Substitutions in a nanobody against universal stress protein MSMEG_4207

A phenylalanine on a strand, just after a loop proline, is the landmark of this site on MSMEG_4207, a universal stress protein from Actinomycetota. Nothing here is measured in a lab: both the structures and the outcomes are computed.

Target sequence: MIVVGYSADPFGRAAVEHGIEEAKRRDTGLLVINATAGDAYVDARFARSGEVHDVEAHLQDSGVPFEIRQPVGVDATEELLTAMDSPDAELLVIGIRHRNPVGKLLLGSVAQRLLLECPKPVLAVKPHGF

Starting nanobody: QVQLQESGGGLVQAGGSLRLSCAASGSISSNNQMTWYRQAPGKQREWVATMFPSGSTNYASSVEGRFTLSRDNAKNTVYLQMNSLKPEDTAVYYCNLSQGGRSYWGQGTQVTVSS

Structure prediction before any mutation:
Amino acid sequence: MIVVGYSADPFGRAAVEHGIEEAKRRDTGLLVINATAGDAYVDARFARSGEVHDVEAHLQDSGVPFEIRQPVGVDATEELLTAMDSPDAELLVIGIRHRNPVGKLLLGSVAQRLLLECPKPVLAVKPHGF
Amino acid sequence: QVQLQESGGGLVQAGGSLRLSCAASGSISSNNQMTWYRQAPGKQREWVATMFPSGSTNYASSVEGRFTLSRDNAKNTVYLQMNSLKPEDTAVYYCNLSQGGRSYWGQGTQVTVSS
Repeated sequence: MIVVGYSADPFGRAAVEHGIEEAKRRDTGLLVINATAGDAYVDARFARSGEVHDVEAHLQDSGVPFEIRQPVGVDATEELLTAMDSPDAELLVIGIRHRNPVGKLLLGSVAQRLLLECPKPVLAVKPHGF
Repeated sequence: QVQLQESGGGLVQAGGSLRLSCAASGSISSNNQMTWYRQAPGKQREWVATMFPSGSTNYASSVEGRFTLSRDNAKNTVYLQMNSLKPEDTAVYYCNLSQGGRSYWGQGTQVTVSS
């Protein structure tokens, strides 16, 4: 099983695309975790329903087995690490934000935590143009 | 080694039902993923339904609401209940088991839905 940290931005979409490719290569499925916020507001859930439909349609078109999990009221980083504790989880795919607008190369705290704390392989991907 | 045996295929009229079985034998992990695929003549193999290691299930949109997965853990067997069958469901149905980074395939069972 490939675990994907998804967010409704180019980084999350890139993570889904690479997760699909890895799932095909390995003849396995995807667990897509919506990691867009550590706090789940009512407004945030409402505003993101259309984006979940778009991701689900894309996953359906890909033809890979998939499950979408949308944790509410919990830290999405902890949900990703917990999913990776499963014996069937073999790879974590995340999009990384390589800002900075002024050219400084700093990993975000979420990306640092995942890379340091995940005991299994992590594939960090950047969308084109970032 | 893992071996998969599909059964339950056959000829059925549109609107009918079939139940496919996939029995797994050999060194089976409790944390496996079992998937049904199908392939119609001249088409690419397509995903139908998966039982994930958590016990959760998901389905291709073309079969959701008509097909249902269930599992007998004691027999290492997954069942695909196919209701309201359509001619478009005509295909060879393949079982796949994924565990420990390895993938295993059955030989397939033919399902034919006549109009």

Numbering is sequential along each chain, not by an antibody scheme. Every substitution is in the nanobody, and each step is compared with the parent, the best design so far.

Step 1. N58K changes a CDR2 asparagine that hydrogen-bonds to the backbone of target Phe66, and S98F a CDR3 serine that grazes target Asp27 and Thr28. The variant is predicted to bind far worse. No reliable pose emerges, so a lost backbone bond is only a possible explanation.

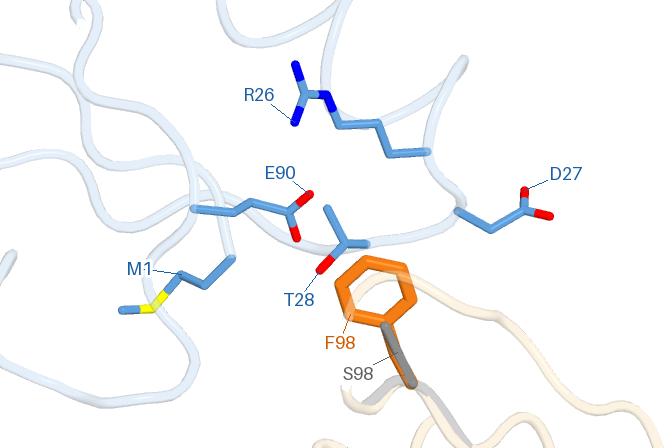
S98F overlaid on the parent's pose near Asp27 and Thr28, with the old side chain gray, the new one orange and target residues blue. Here and below, any dashes link polar atoms that lie close in one sampled model; the text counts only contacts that most of the models share.

Step 2. P53H replaces a CDR2 proline resting on target Asp88, while N58I removes the amide bonded to target Phe66. This pair ranks far worse, with no trustworthy pose. Isoleucine's side chain cannot hydrogen-bond, though the histidine could also be responsible.

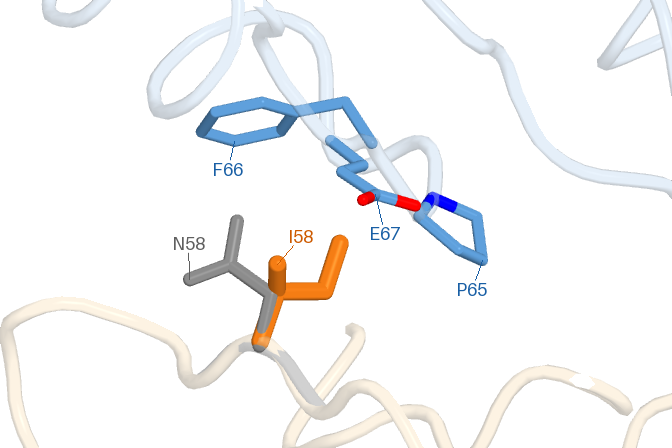
N58I overlaid on the parent's pose beside target Pro65, Phe66 and Glu67.

Step 3. In CDR2, F52V shrinks a ring lying against target Pro65, Phe66 and Glu67, and S56I replaces a serine hydrogen-bonded to that glutamate. The result is a much poorer predicted binder. Its placement is uncertain, but valine probably cannot cover the surface the ring did.

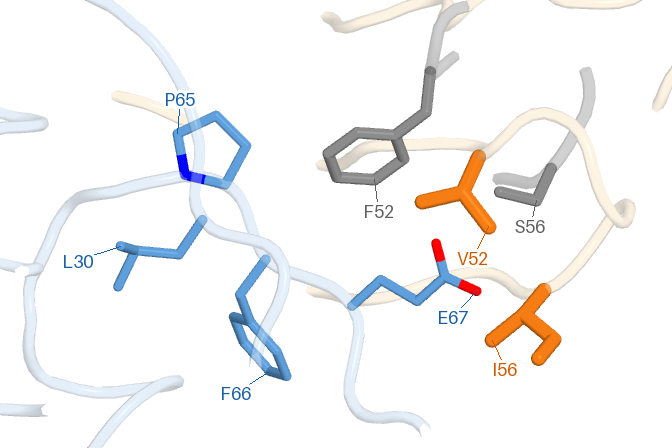
F52V and S56I with target Leu30, Pro65, Phe66 and Glu67.

Step 4. N31M alters a CDR1 residue touching target Pro87, and T50I a CDR2 residue touching target Pro65. The design ranks better and becomes the parent. Both new side chains keep their proline partners, whose nonpolar rings plausibly prefer greasy neighbors. Nanobody Gln33 gains a hydrogen bond to target Thr28 and Trp47 one to the target Val64 backbone, while nanobody Thr35 meets Pro65 and Phe52 leaves it. The credit cannot be divided between the substitutions.

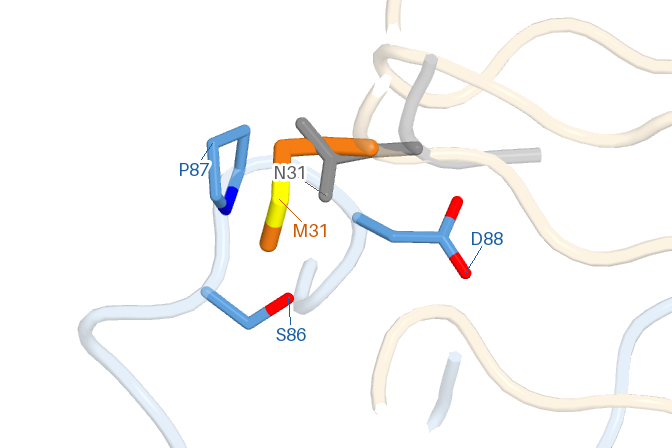
N31M beside target Ser86, Pro87 and Asp88.

Step 5. Q33T shortens the CDR1 glutamine bonded to target Thr28 and the Gly29 backbone, and I50T restores threonine against target Pro65. Predicted binding is far worse. Thr33 only brushes target Asp88, apparently too short for the old bonds. Thr50 still touches Pro65, but nanobody Trp47 loses its backbone bond and Phe52 loses target Met1 and Gly29.

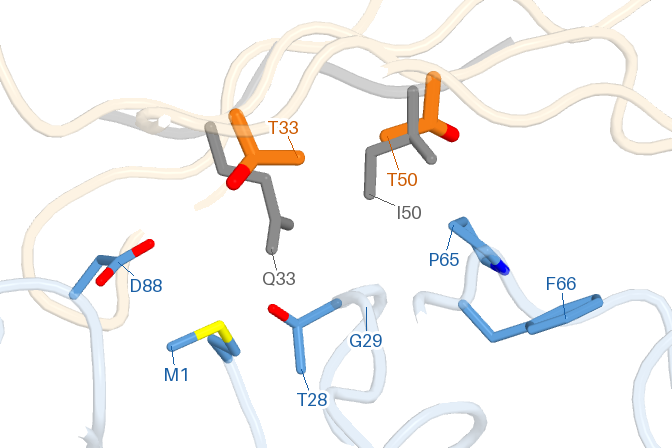
Q33T and I50T among target Thr28, Gly29, Pro65 and Asp88.

Step 6. F52Y adds a hydroxyl to the ring now nestled among target Met1, Gly29, Leu30, Phe66 and Glu67. N96Y enlarges a CDR3 residue that skims target Asp27. Together they rank far worse and yield no dependable pose. Crowding by either tyrosine is possible.

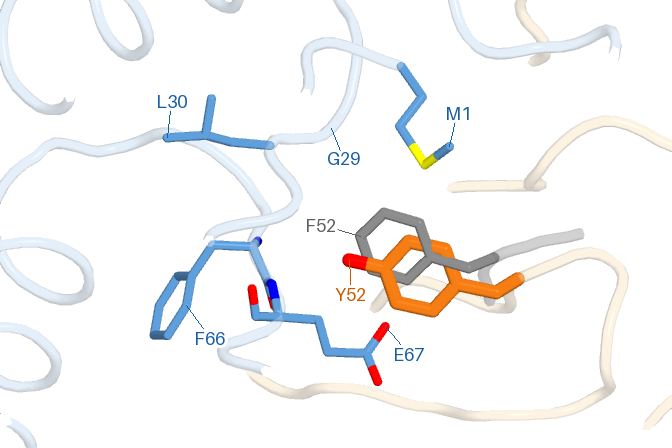
F52Y overlaid on the parent's pose among target Met1, Gly29, Leu30, Phe66 and Glu67.

Step 7. P53S replaces the proline on target Asp88, and S56F the serine bonded to target Glu67. This is a better predicted binder, and it takes over as parent. Ser53 hydrogen-bonds to Asp88, which proline could not do, and Phe56 lies against Glu67, perhaps covering the nonpolar part of its side chain. Either or both may supply the gain.

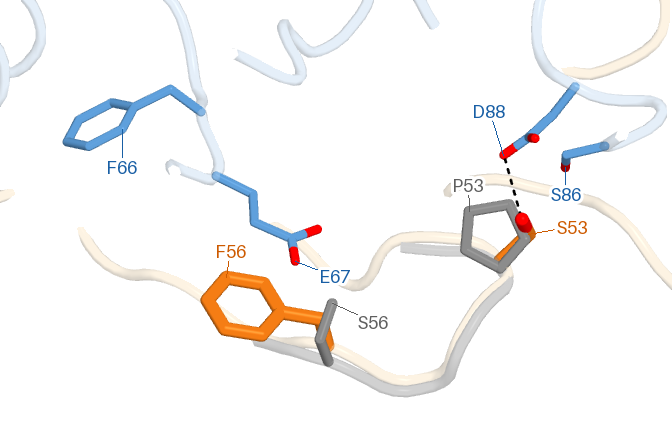
P53S and S56F with target Glu67 and Asp88.

Step 8. N58K and S98F return on this parent, where Asn58 bonds to the target Phe66 backbone and Ser98 lightly contacts target Thr28 and Glu90. The variant ranks far worse. Lys58 leans on Phe66 and forms a salt bridge with target Glu56, and Phe98 meets target Arg26, Thr28 and Glu90. However, the backbone bonds from nanobody Tyr59 and Ser61 to target Gln60 disappear along with the Asn58 bond, and the new contacts seemingly cannot compensate.

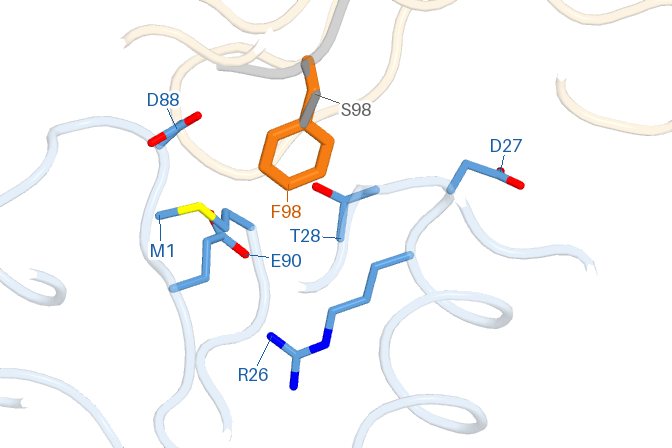
S98F near target Arg26, Thr28 and Glu90.

Step 9. I50M changes the isoleucine on target Pro65, and N96R the asparagine at the fringe of target Asp27. The design is predicted to bind much worse. Met50 reaches target Gly29 as well as Pro65, and Arg96 bonds to the backbone of target Arg26 and Asp27. Meanwhile nanobody Gln33 loses its hydrogen bonds and Met31 leaves target Pro87, suggesting that the longer side chains displace CDR1.

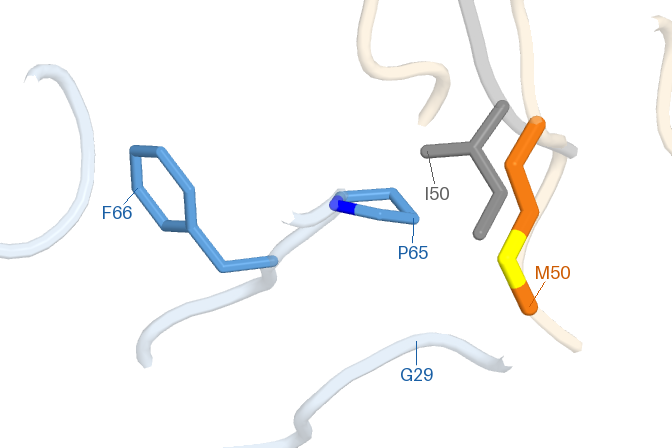
I50M beside target Gly29, Pro65 and Phe66.

Step 10. F56A removes the ring on target Glu67, and S98L replaces the serine just within reach of target Thr28 and Glu90. A far poorer predicted binder results. Ala56 hardly reaches Glu67, Leu98 only grazes target Met1 and Thr28, and nanobody Gln33 loses its bond to target Gly29. Lost packing at position 56 is a likely contributor.

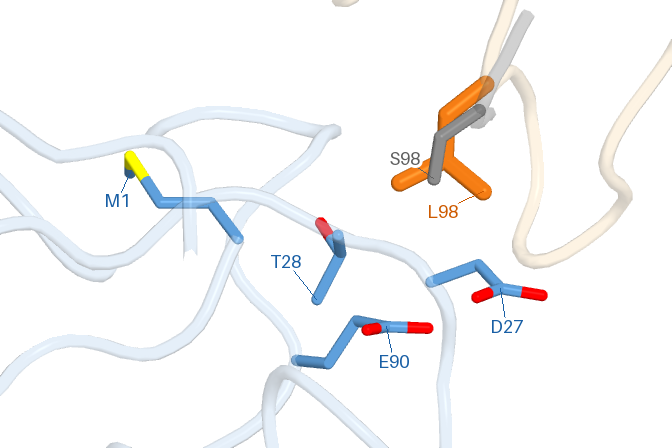
S98L near target Met1, Thr28 and Glu90.

Step 11. F52Y again alters the ring against target Met1, Gly29, Leu30, Phe66 and Glu67, this time with S54V at a CDR2 serine that brushes Glu67. The pair ranks far worse, without a credible pose. Tyr52 is shared with step 6, hinting that this mostly nonpolar patch has no room or partner for a hydroxyl.

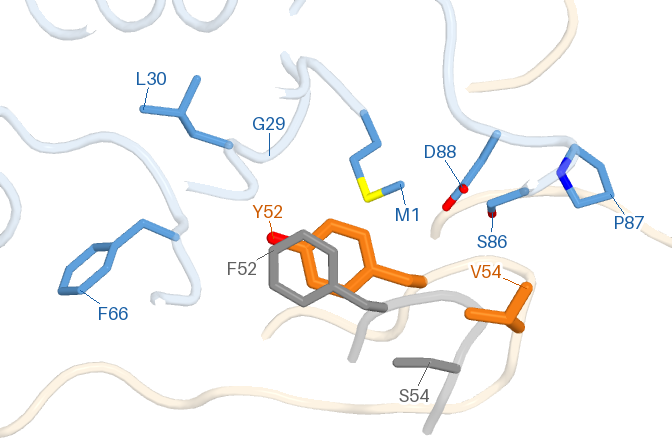
F52Y and S54V with target Met1, Leu30, Phe66 and Asp88.

Step 12. F56Y modifies the ring on target Glu67, and N58D turns the amide bonded to target Phe66 into an acid. Predicted binding falls sharply, and the pose is unresolved. Aspartate cannot donate a hydrogen bond as asparagine does and may be repelled by Glu67, although the tyrosine's share is unknown.

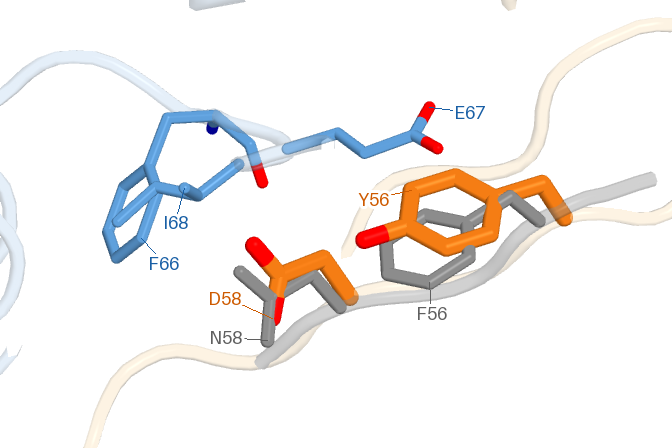
F56Y and N58D overlaid on the parent's pose beside target Phe66, Glu67 and Ile68.

Step 13. M31F changes the methionine on target Pro87, and Y59F a CDR2 tyrosine whose backbone bonds to target Gln60. The variant ranks about level, so the parent stays. Both contacts persist, presumably because phenylalanine also suits a proline neighbor and a backbone bond needs no hydroxyl.

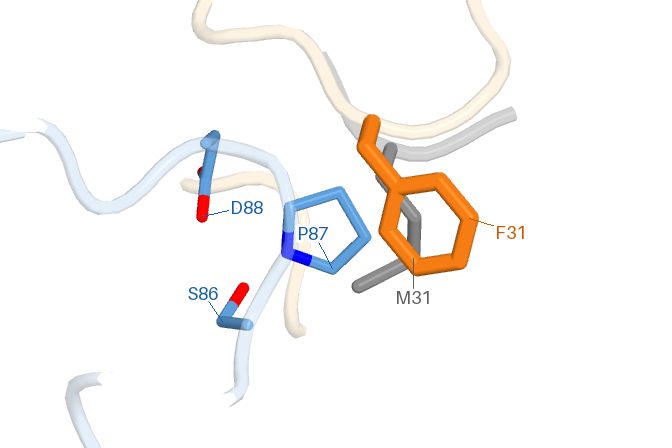
M31F beside target Ser86, Pro87 and Asp88.

Step 14. F56D replaces the ring on target Glu67, and G101E a CDR3 glycine that barely meets target Glu90. This design is predicted to bind worse. Asp56 forms a salt bridge with target Arg69, while Glu101 stays marginal. The bridge may not repay the lost packing, and both new acids sit near target glutamates.

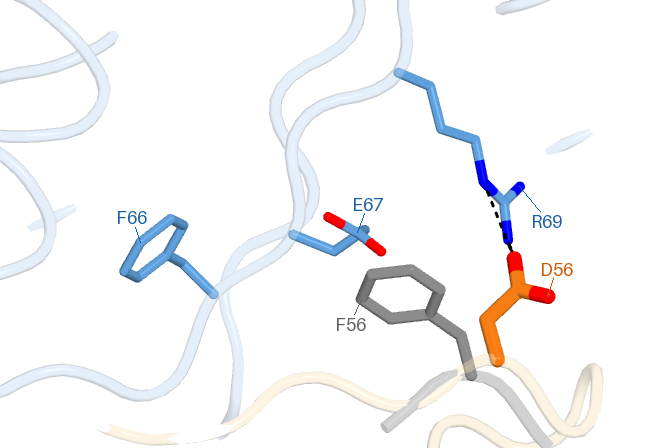
F56D with target Phe66, Glu67 and Arg69.

Step 15. N58K once more replaces the asparagine bonded to target Phe66, now alongside G101S at the glycine skimming target Glu90. It ranks far worse. Lys58 touches Phe66 without the bond, nanobody Met31 leaves target Pro87, and Trp47 shifts its backbone bond from target Val64 to Gly63. Ser101 still makes little contact, so lysine is the likelier cause.

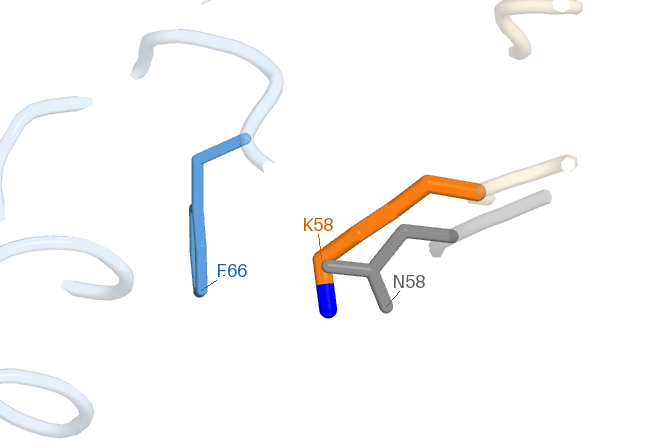
N58K beside target Phe66.

Step 16. S53L replaces the serine bonded to target Asp88, and S103R a CDR3 serine in slight contact with target Arg26 and Asp27. Predicted binding is essentially unchanged, and the parent is kept. Leu53 rests on target Pro87 and Asp88, while Arg103 bonds to the Arg26 backbone and forms a salt bridge with target Glu90. These gains may offset the lost serine bond, or both substitutions may be neutral.

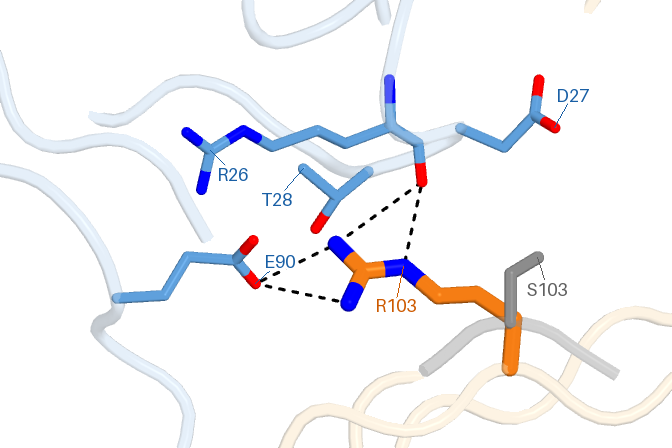
S103R with target Arg26, Asp27, Thr28 and Glu90.

The best design is the one from step 7, carrying N31M, T50I, P53S and S56F. It is predicted to bind far better than the starting nanobody, with a confidently modelled interface.

Final nanobody: QVQLQESGGGLVQAGGSLRLSCAASGSISSMNQMTWYRQAPGKQREWVAIMFSSGFTNYASSVEGRFTLSRDNAKNTVYLQMNSLKPEDTAVYYCNLSQGGRSYWGQGTQVTVSS

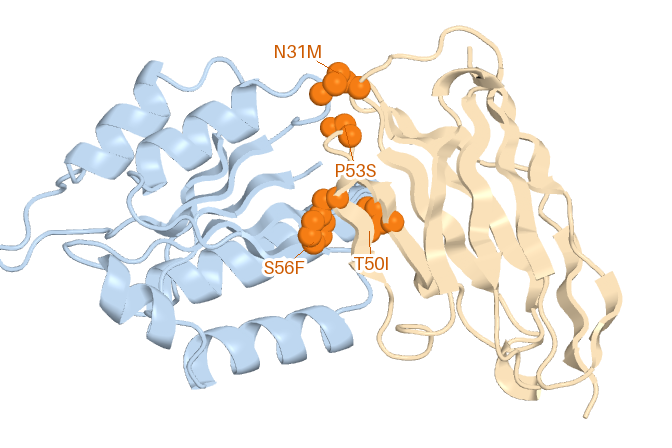
The final complex, with the target pale blue, the nanobody pale orange and side chains that differ from the start as orange spheres.

Since every step pairs substitutions, the preferences of single positions are inferences. The predictions favor nonpolar cover for the target's prolines: methionine or phenylalanine at nanobody position 31 for Pro87, and isoleucine at 50, alongside Trp47, for Pro65. They also favor plain phenylalanine at 52, in the patch around target Leu30 and Phe66, and at 56, against target Glu67.

The favored polar contacts run from nanobody Gln33 to target Thr28 and Gly29, from Asn58 to the target Phe66 backbone, and from the backbone at 59 and 61 to target Gln60. Serine at 53 suits target Asp88, though leucine is tolerated in the company of Arg103.

On this evidence, avoid replacing Asn58 or Phe52, shortening Gln33 or Phe56, and adding bulk at 96 or 98, since every variant that does so ranks lower. None of the new salt bridges comes with better predicted binding, so preserving the packing and backbone bonds comes first.